The target is a bacterial DOPA 4,5-dioxygenase: MMKEDTINIVGFHAHIYFDADNRDAAARVREGLTQFEVQLGRWHDKPIGPHPQAMYQVAFLPDQFGKVVPWLMLNREGLDILIHPETGDDVADHTKHSLWLGEKLELNVEFLRPRTANASLRSIRAQGEGVTPE

The starting binder is an antibody Fv: VH: EVQLVESGGGLVQPGRSLRLSCAASGFTFSSYDMNWVRQAPGKGLEWVSGIDSQYGIISYADSVQGRFTISRDNGKNSLYLQMNSLRAEDTALYFCAKESKVLGGGPPMIVWGQGTMVTVSS VL: QSELTQPRSVSGSPGQSVTISCTGSSSNIGGTNDVHWYQQHPGKAPKLLISGNSGRASGVPDRFSGSKSGNTASLTISGLQAEDEADYYCQSYDGNSQRKVFGTGTDVTVL

Predicted structure:
């Protein structure tokens, strides 16, 4: 049995799932998330990649977890939400490391790559690549 | 310094193929979404294709779907565009573009190469 | 639908203000996805000017400003200068087609 150290978590994603009937609820949740230090991803009106419904991503650092996740628990308006860490193992992060609010959705696992080198979201706070290329 | 250098352009007959390369340096290539954008002579910008860094999701403009294939090799810090069944309307300057990590409703293309010219003519 | 509409050209004298519109739909500009603006001088690659609807990129003078309302984004150049003569493109993301979309482009002429 292998233990994973939480210091290996470089950040978190939340995926806010919606459909045509509750699109307005997803927009209200998105607006409420602007109160936190998060990065909001593109709004997808259709399934994309492993995600079986329309959704948008929310990325945040570990110090925001205790603020963002409880707020979502209280304010998700019935939307289903996947929350997962970023550890470099996409398969594990979306499966055995995942946290679901509401109904657990079935992800399209063919898009998940075991132990991918994904450092992009871990550097949210250190955004030297901002809107100013020099 | 962040740089993108495109290569592989040239003169080619309709129906033939070309492969474009974009060599990236000065940043962690594997962490960023990458795009190809083209500009026909005297015309505007047209997004051609993109590949994301997280899931490897690939998307294409309708005009190239089924004929062009985008790929990336993170070990070589390189982005590629395989262009098959080329047509006269594919004649353009092809830019490689790097997105930022600032998401807020979608990141901009913050770094562009100088482009490589593709001419499709008989 | 897969293209954002901009005026073909606008012109102004030095010191005047010009505004470039960029019109899309509820699946792109009218939704929650941002609008970015790029400046392109002749023979050069595009350069990011405005991101996130209104945020100026580093080194961009404060005479450039952006905004968005409904299905329309706007770029305003106040105090027009000779070096502002260039092509300008808006760009967004369409959540329905899941594609990036550019505007048709606007040629700004300084008289």
């Amino acid at each position: 049995m292998m233990k994973e150290d939480t210091i290996n978590i470089v950040g978190f994603h939340a995926h806010i799932y919606f459909d045509a009937d509750n699109r307005d609820a997803a927009a209200r949740v998105r607006e409420g998330l602007t109160q936190f230090e998060v990065q909001l991803g593109r709004w997808h009106d259709k399934p994309i990649g492993p995600h079986p419904q329309a959704m948008y991503q929310v990325a945040f650092l570990p110090d925001q977890f205790g603020k963002v996740v409880p707020w979502l628990m209280l304010n998700r308006e019935g939307l289903d939400i996947l929350i997962h860490p970023e550890t470099g193992d996409d398969v594990a992060d979306h499966t055995k490391h995942s946290l679901w609010l509401g109904e657990k959705l079935e992800l399209n696992v063919e898009f998940l790559r075991p132990r991918t080198a994904n450092a992009s979201l871990r550097s949210i706070r250190a955004q030297g690549e901002g809107v100013t290329p020099e | 310094e962040v740089q993108l250098v495109e290569s592989g352009g040239g003169l080619v007959q309709p129906g033939r193929s070309l492969r474009l390369s974009c060599a990236a340096s000065g940043f962690t290539f594997s962490s960023y979404d990458m795009n190809w954008v083209r500009q026909a002579p005297g015309k505007g910008l047209e997004w051609v294709s993109g590949i994301d860094s997280q899931y490897g999701i690939i998307s294409y403009a309708d005009s190239v779907q089924g004929r062009f294939t985008i790929s990336r090799d993170n070990g070589k810090n390189s982005l590629y565009l395989q262009m098959n069944s080329l047509r006269a309307e594919d004649t353009a300057l092809y830019f490689c573009a790097k997105e930022s990590k600032v998401l807020g409703g979608g990141p901009p293309m913050i770094v562009w190469g100088q482009g490589t010219m593709v001419t499709v003519s008989s | 639908q897969s293209e954002l509409t901009q005026p073909r050209s606008v012109s102004g004298s030095p010191g005047q203000s010009v505004t470039i519109s960029c019109t899309g739909s509820s699946s792109n500009i009218g939704g929650t996805n941002d609008v970015h603006w790029y400046q392109q001088h002749p023979g050069k690659a595009p350069k990011l000017l405005i991101s996130g609807n209104s945020g100026r990129a580093s080194g961009v003078p404060d005479r450039f400003s952006g905004s968005k309302s409904g299905n329309t984004a706007s770029l305003t150049i106040s105090g027009l200068q000779a070096e502002d003569e260039a092509d300008y493109y808006c760009q967004s993301y369409d959540g329905n087609s899941q594609r990036k979309v550019f505007g048709t482009g606007t040629d700004v002429t300084v008289l």

Binder residues are marked VH or VL and numbered sequentially along each chain; unmarked residues belong to the target. Every structure and binding verdict here comes from computation rather than experiment.

The site centres on the target loop from R42 to H51. VL lies along R42 to I48, while VH reaches R42 with its CDR3 and I48 to H51 with its CDR2. VH also touches H94, S120 and E129. We begin with the starting Fv as our working design and compare each step with the working design of the moment.

The first substitution is K to E at position 100 of VL, in CDR3, where the lysine sits close to the positive charge of R42. The change is predicted to help binding. VL E100 forms a salt bridge with R42, so the likely reason is that attraction replaces repulsion. Although VH Y55 loses its contact with L112, the glutamate joins the working design.

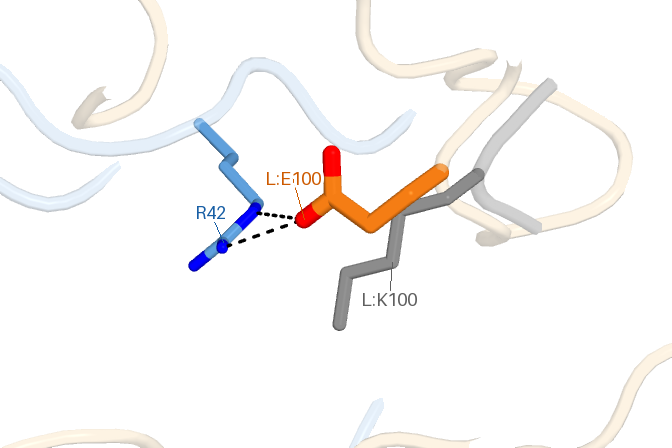
K to E at VL position 100 beside R42, with the old side chain gray, the new one orange and the target blue. Dashes in these pictures mark polar contacts in a single prediction; a bond that most other predictions lack is treated as absent in the text.

Next is N to F at position 33 of VL. This CDR1 asparagine rests against W43 and hydrogen-bonds to its backbone. Predicted binding suffers badly, and the variant cannot be placed reliably on the target. Phenylalanine cannot make that hydrogen bond and may be too bulky as well.

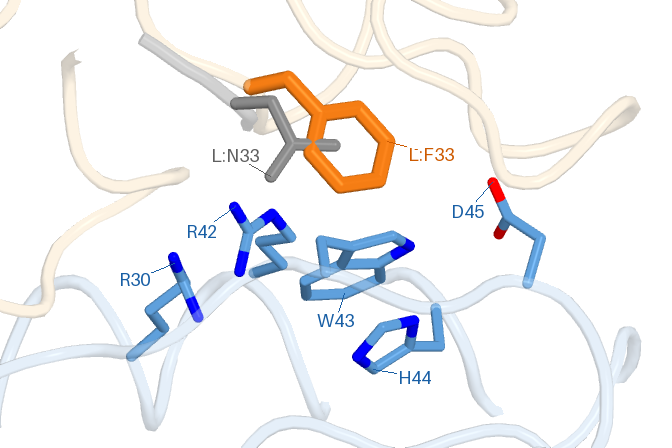
N to F at VL position 33, laid onto the earlier pose, with R30 and R42 to D45.

VH S30, in CDR1, has no lasting contact with the target. Grafting S to G at position 30 onto the working design leaves its modelled grip about the same. The pose shifts, but glycine finds no partner either, suggesting that this side chain contributes little. Serine stays.

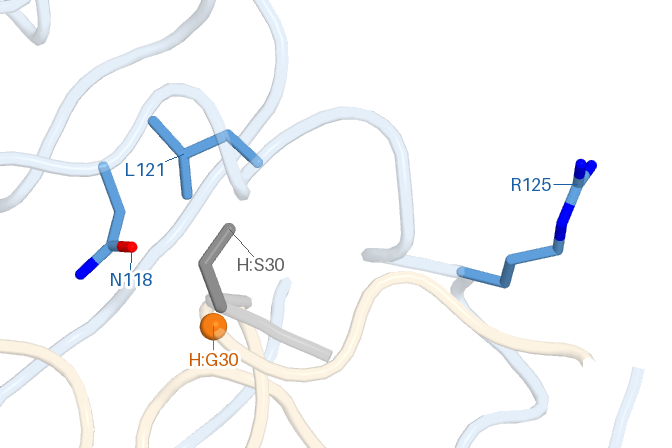
S to G at VH position 30, with N118, L121 and R125.

Now take Q to N at position 98 of VL, a CDR3 residue that lies against I48 and hydrogen-bonds to the K46 backbone. The change is predicted to hurt binding greatly. Asparagine still meets I48, but the hydrogen bond goes, as does one from the VL N96 backbone to K46. The same amide on a chain one carbon shorter apparently cannot reach.

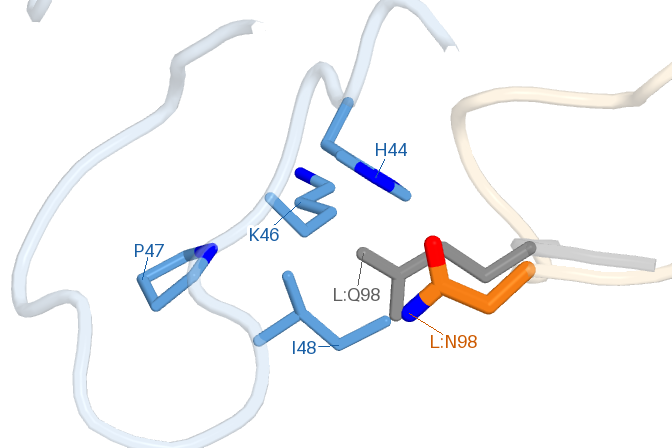
Q to N at VL position 98, with H44, K46, P47 and I48.

The following step is P to Y at position 108 of VH, where the CDR3 proline makes no persistent contact. Computed binding improves. The tyrosine hydrogen-bonds to the V131 backbone, and in a shifted pose VH K101 meets I124, VH V102 meets G130 and VH L103 meets R125. The gain may come from the new bond, from freeing the loop of a proline, or both. We carry VH Y108 forward.

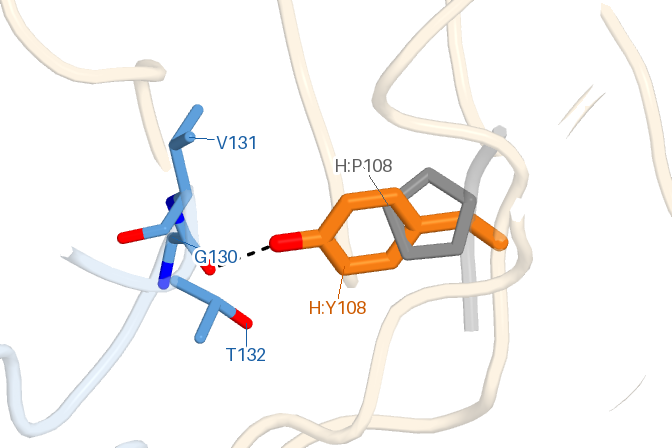
P to Y at VH position 108, with G130, V131 and T132.

In CDR2, VH S53 hydrogen-bonds through its backbone to R113. Putting S to R at position 53 into the working design sharply loosens its predicted grip. The binder moves, the arginine finds no stable partner, and VH Y55 no longer packs against H51. A long, positive side chain probably fits poorly so near R113.

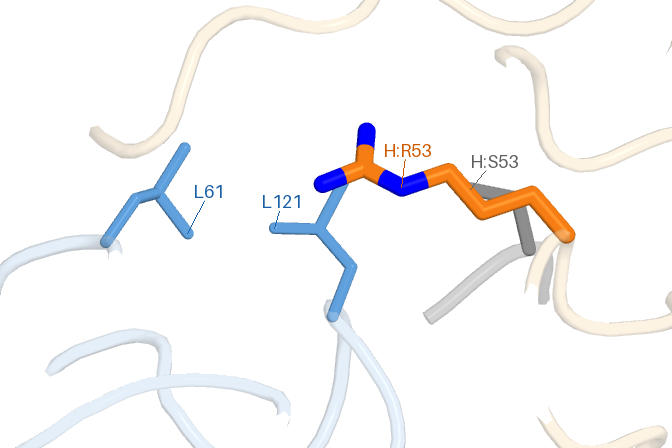
S to R at VH position 53, with the old binder laid onto the new pose, beside L61 and L121.

We return to the asparagine that holds W43, with N to A at position 33 of VL. The change severely hurts modelled binding. Alanine does not engage the target, the pose shifts, and VL Q98 loses its packing with I48. Since a small replacement and a large one both fare badly, the missing hydrogen bond is a likelier common cause than bulk.

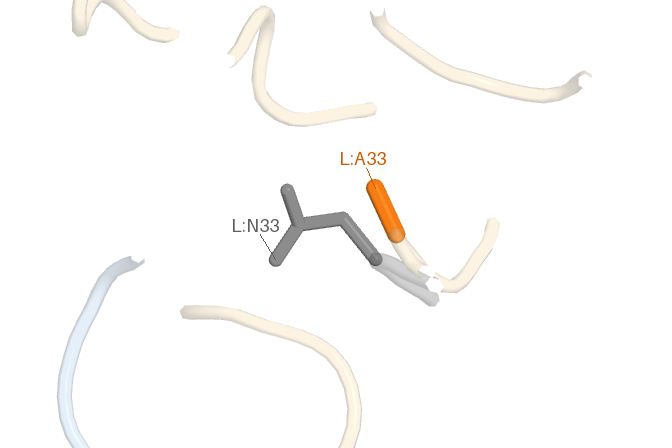
N to A at VL position 33, with the old binder laid onto the new pose.

Consider G to L at position 105 of VH, where the CDR3 glycine shares a backbone-to-backbone hydrogen bond with L40. Predicted binding suffers heavily. Leucine only grazes L40, and as the pose changes, VH CDR3 loses its packing with I124, R125 and G130. Glycine may permit a close approach or a backbone shape that leucine cannot.

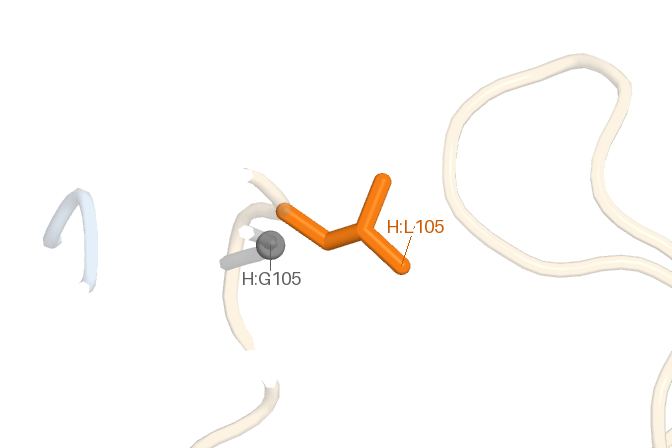
G to L at VH position 105.

The framework residue VL S51 touches V131 in the starting complex but has no regular partner in the working design. Introducing S to T at position 51 leaves the computed grip essentially unchanged. Threonine also stays unengaged. Elsewhere VH Y55 gains packing with H94, while VH V102 loses G130 and VL T32 loses A27, perhaps an even trade. We keep serine.

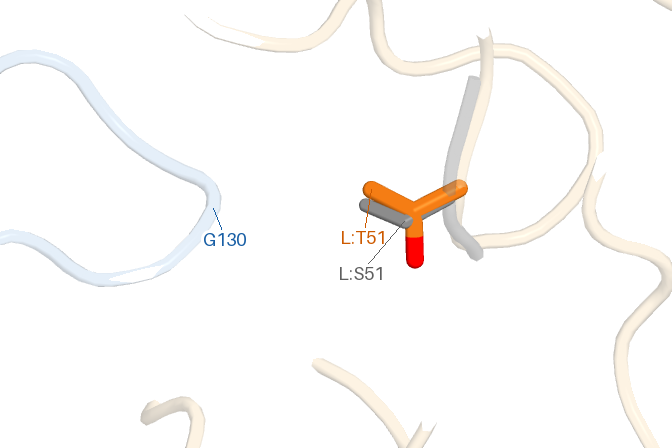
S to T at VL position 51, with G130.

Next comes Y to L at position 55 of VH. This CDR2 tyrosine lies against P50 and H51 and hydrogen-bonds to H51 and H94. The change hurts predicted binding. Leucine retains only P50, the pose moves, and VH CDR3 loses its packing with I124, R125 and G130. The histidines seem to need the ring and hydroxyl, which a simple hydrophobic side chain lacks.

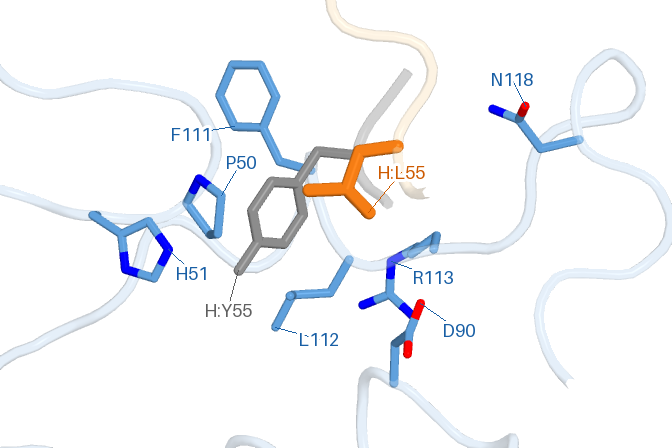
Y to L at VH position 55, with target residues including P50, H51, L112 and R113.

VH Y32, in CDR1, leans on S120. With Y to N at position 32, modelled binding is about the same. The smaller asparagine only brushes S120, and VH K101 and VH V102 lose their packing with I124 and G130. These contacts appear to be worth little, and the substitution is not carried forward.

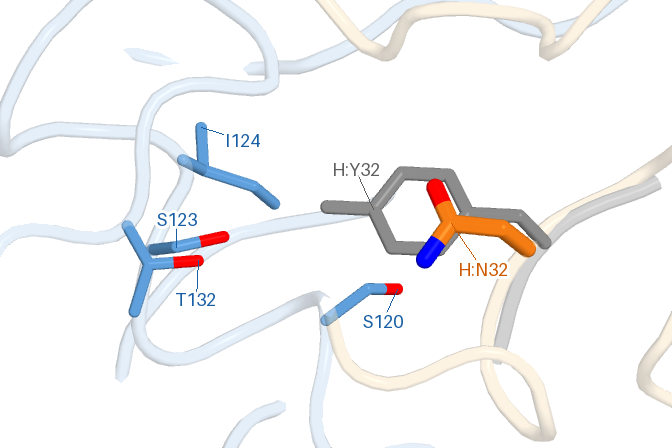
Y to N at VH position 32, with S120, S123, I124 and T132.

In the same loop, F to Y at position 27 of VH alters a residue with no sustained target contact. The predicted grip is effectively unchanged. Tyrosine makes no lasting contact either, so its hydroxyl presumably adds nothing to the interface. Phenylalanine remains.

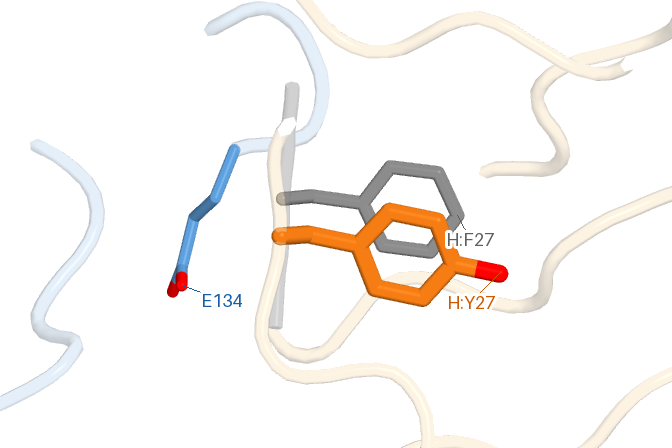
F to Y at VH position 27, with E134.

Now consider E to L at position 99 of VH, where the CDR3 glutamate forms a salt bridge with R42. The change is neutral for computed binding. Leucine hardly reaches R42 and VH V102 loses G130, while VH Q54 gains a hydrogen bond to Q57. That bond may compensate, or VL E100 may be partner enough for R42. The working design keeps VH E99.

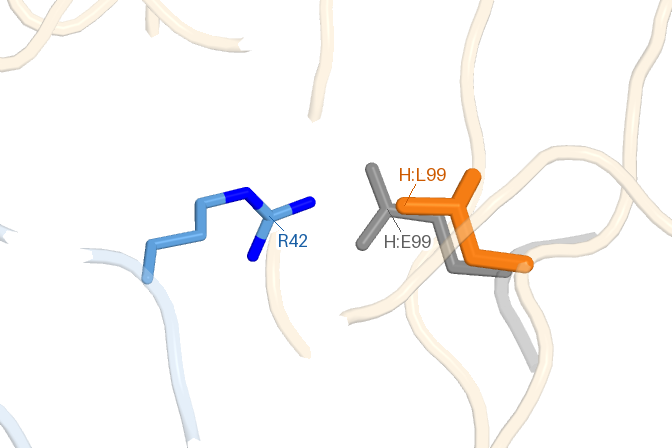
E to L at VH position 99, with R42.

The next step is T to G at position 32 of VL, whose CDR1 threonine sits against A27 and W43. Predicted binding improves. Glycine only skims W43, but the pose shifts, the VL G31 backbone hydrogen-bonds to R23, and VH Y55 packs against H94. VH K101 and VH V102 lose their packing with I124 and G130, and VL Q98 loses a hydrogen bond to the P47 backbone. A more flexible loop plausibly lets the Fv settle better overall. VL G32 enters the working design.

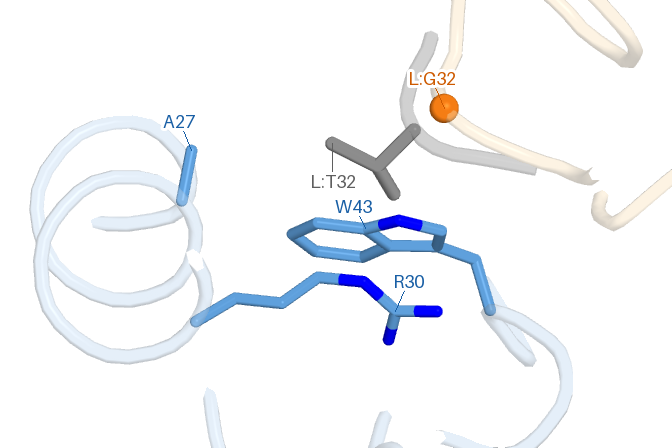
T to G at VL position 32, with A27, R30 and W43.

VH K101, in CDR3, now makes only glancing contact with S120. Grafting K to E at position 101 onto the working design greatly loosens its expected grip, and no dependable pose emerges. So slight a contact does not explain the loss, though charge reversal might disturb the loop or its longer-range electrostatics.

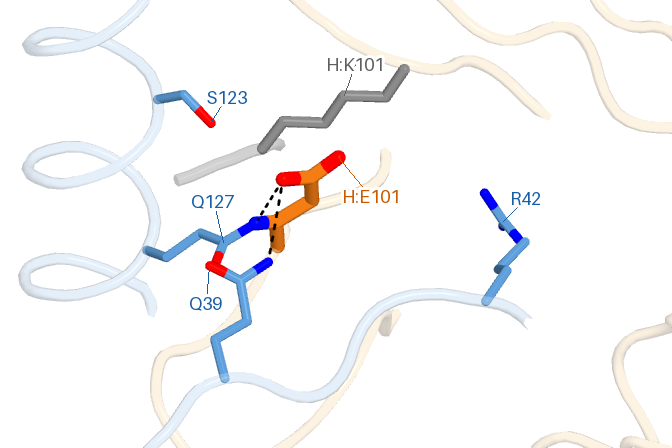
K to E at VH position 101, with Q39, R42, S123 and Q127.

Its neighbour VH V102 lightly touches Q39 and I124. The change from V to E at position 102 is predicted to hurt binding badly. In an altered pose, glutamate just brushes Q39, and VH L103 packs against that residue. Again the contacts offer little explanation; this stretch may tolerate negative charge poorly.

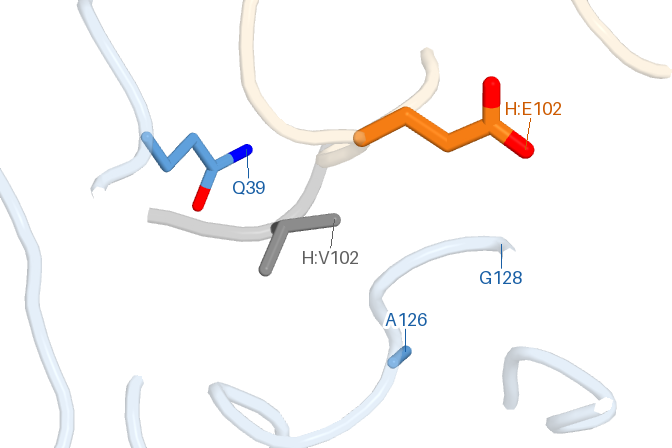
V to E at VH position 102, with the old binder laid onto the new pose, beside Q39, A126 and G128.

At the end of CDR3, VH V111 has no consistent target contact. With V to Q at position 111, modelled binding is essentially unaffected. Glutamine also goes without a partner, which probably explains the indifference, and valine stays.

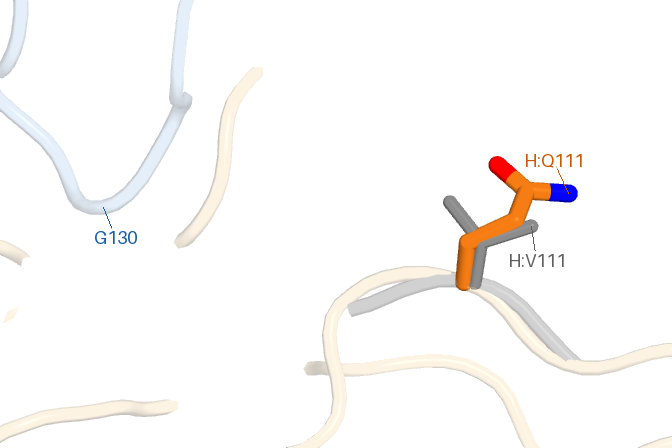
V to Q at VH position 111, with G130.

The best design of the series combines K to E at VL position 100, P to Y at VH position 108 and T to G at VL position 32. It is predicted to bind far better than the start, and its interface is modelled with confidence.

Its sequence is: VH: EVQLVESGGGLVQPGRSLRLSCAASGFTFSSYDMNWVRQAPGKGLEWVSGIDSQYGIISYADSVQGRFTISRDNGKNSLYLQMNSLRAEDTALYFCAKESKVLGGGPYMIVWGQGTMVTVSS VL: QSELTQPRSVSGSPGQSVTISCTGSSSNIGGGNDVHWYQQHPGKAPKLLISGNSGRASGVPDRFSGSKSGNTASLTISGLQAEDEADYYCQSYDGNSQREVFGTGTDVTVL

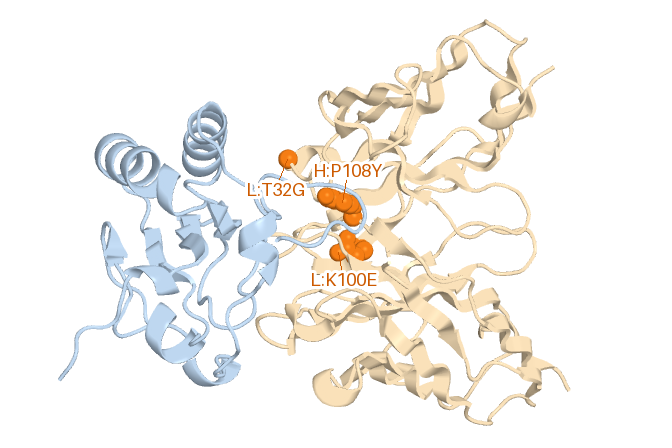
The whole final complex, with the target pale blue, the binder pale orange and side chains that differ from the start as orange spheres.

What does this target want? The predictions favor a binder that follows the R42 to H51 loop with well-placed polar groups. That means an acid at VL position 100 for R42, asparagine at VL position 33 for the W43 backbone, the full reach of glutamine at VL position 98 for the K46 backbone, and tyrosine at VH position 55 for H51 and H94. VL Y93, VH I57 and VH P107 pack along the same loop, although no step tests them.

The predictions also favor glycine at VL position 32 and VH position 105, and tyrosine at VH position 108. That tyrosine's bond to V131 is not among the final contacts, so its benefit may lie in loop shape. By contrast, the VH E99 salt bridge and the VH Y32 packing can each be given up at little computed cost.

The choices to avoid, on these predictions, are a positive charge facing R42, arginine at VH position 53, leucine at VH position 55 or 105, glutamate at VH position 101 or 102, and shortening or removing the amides that hold the target's backbone.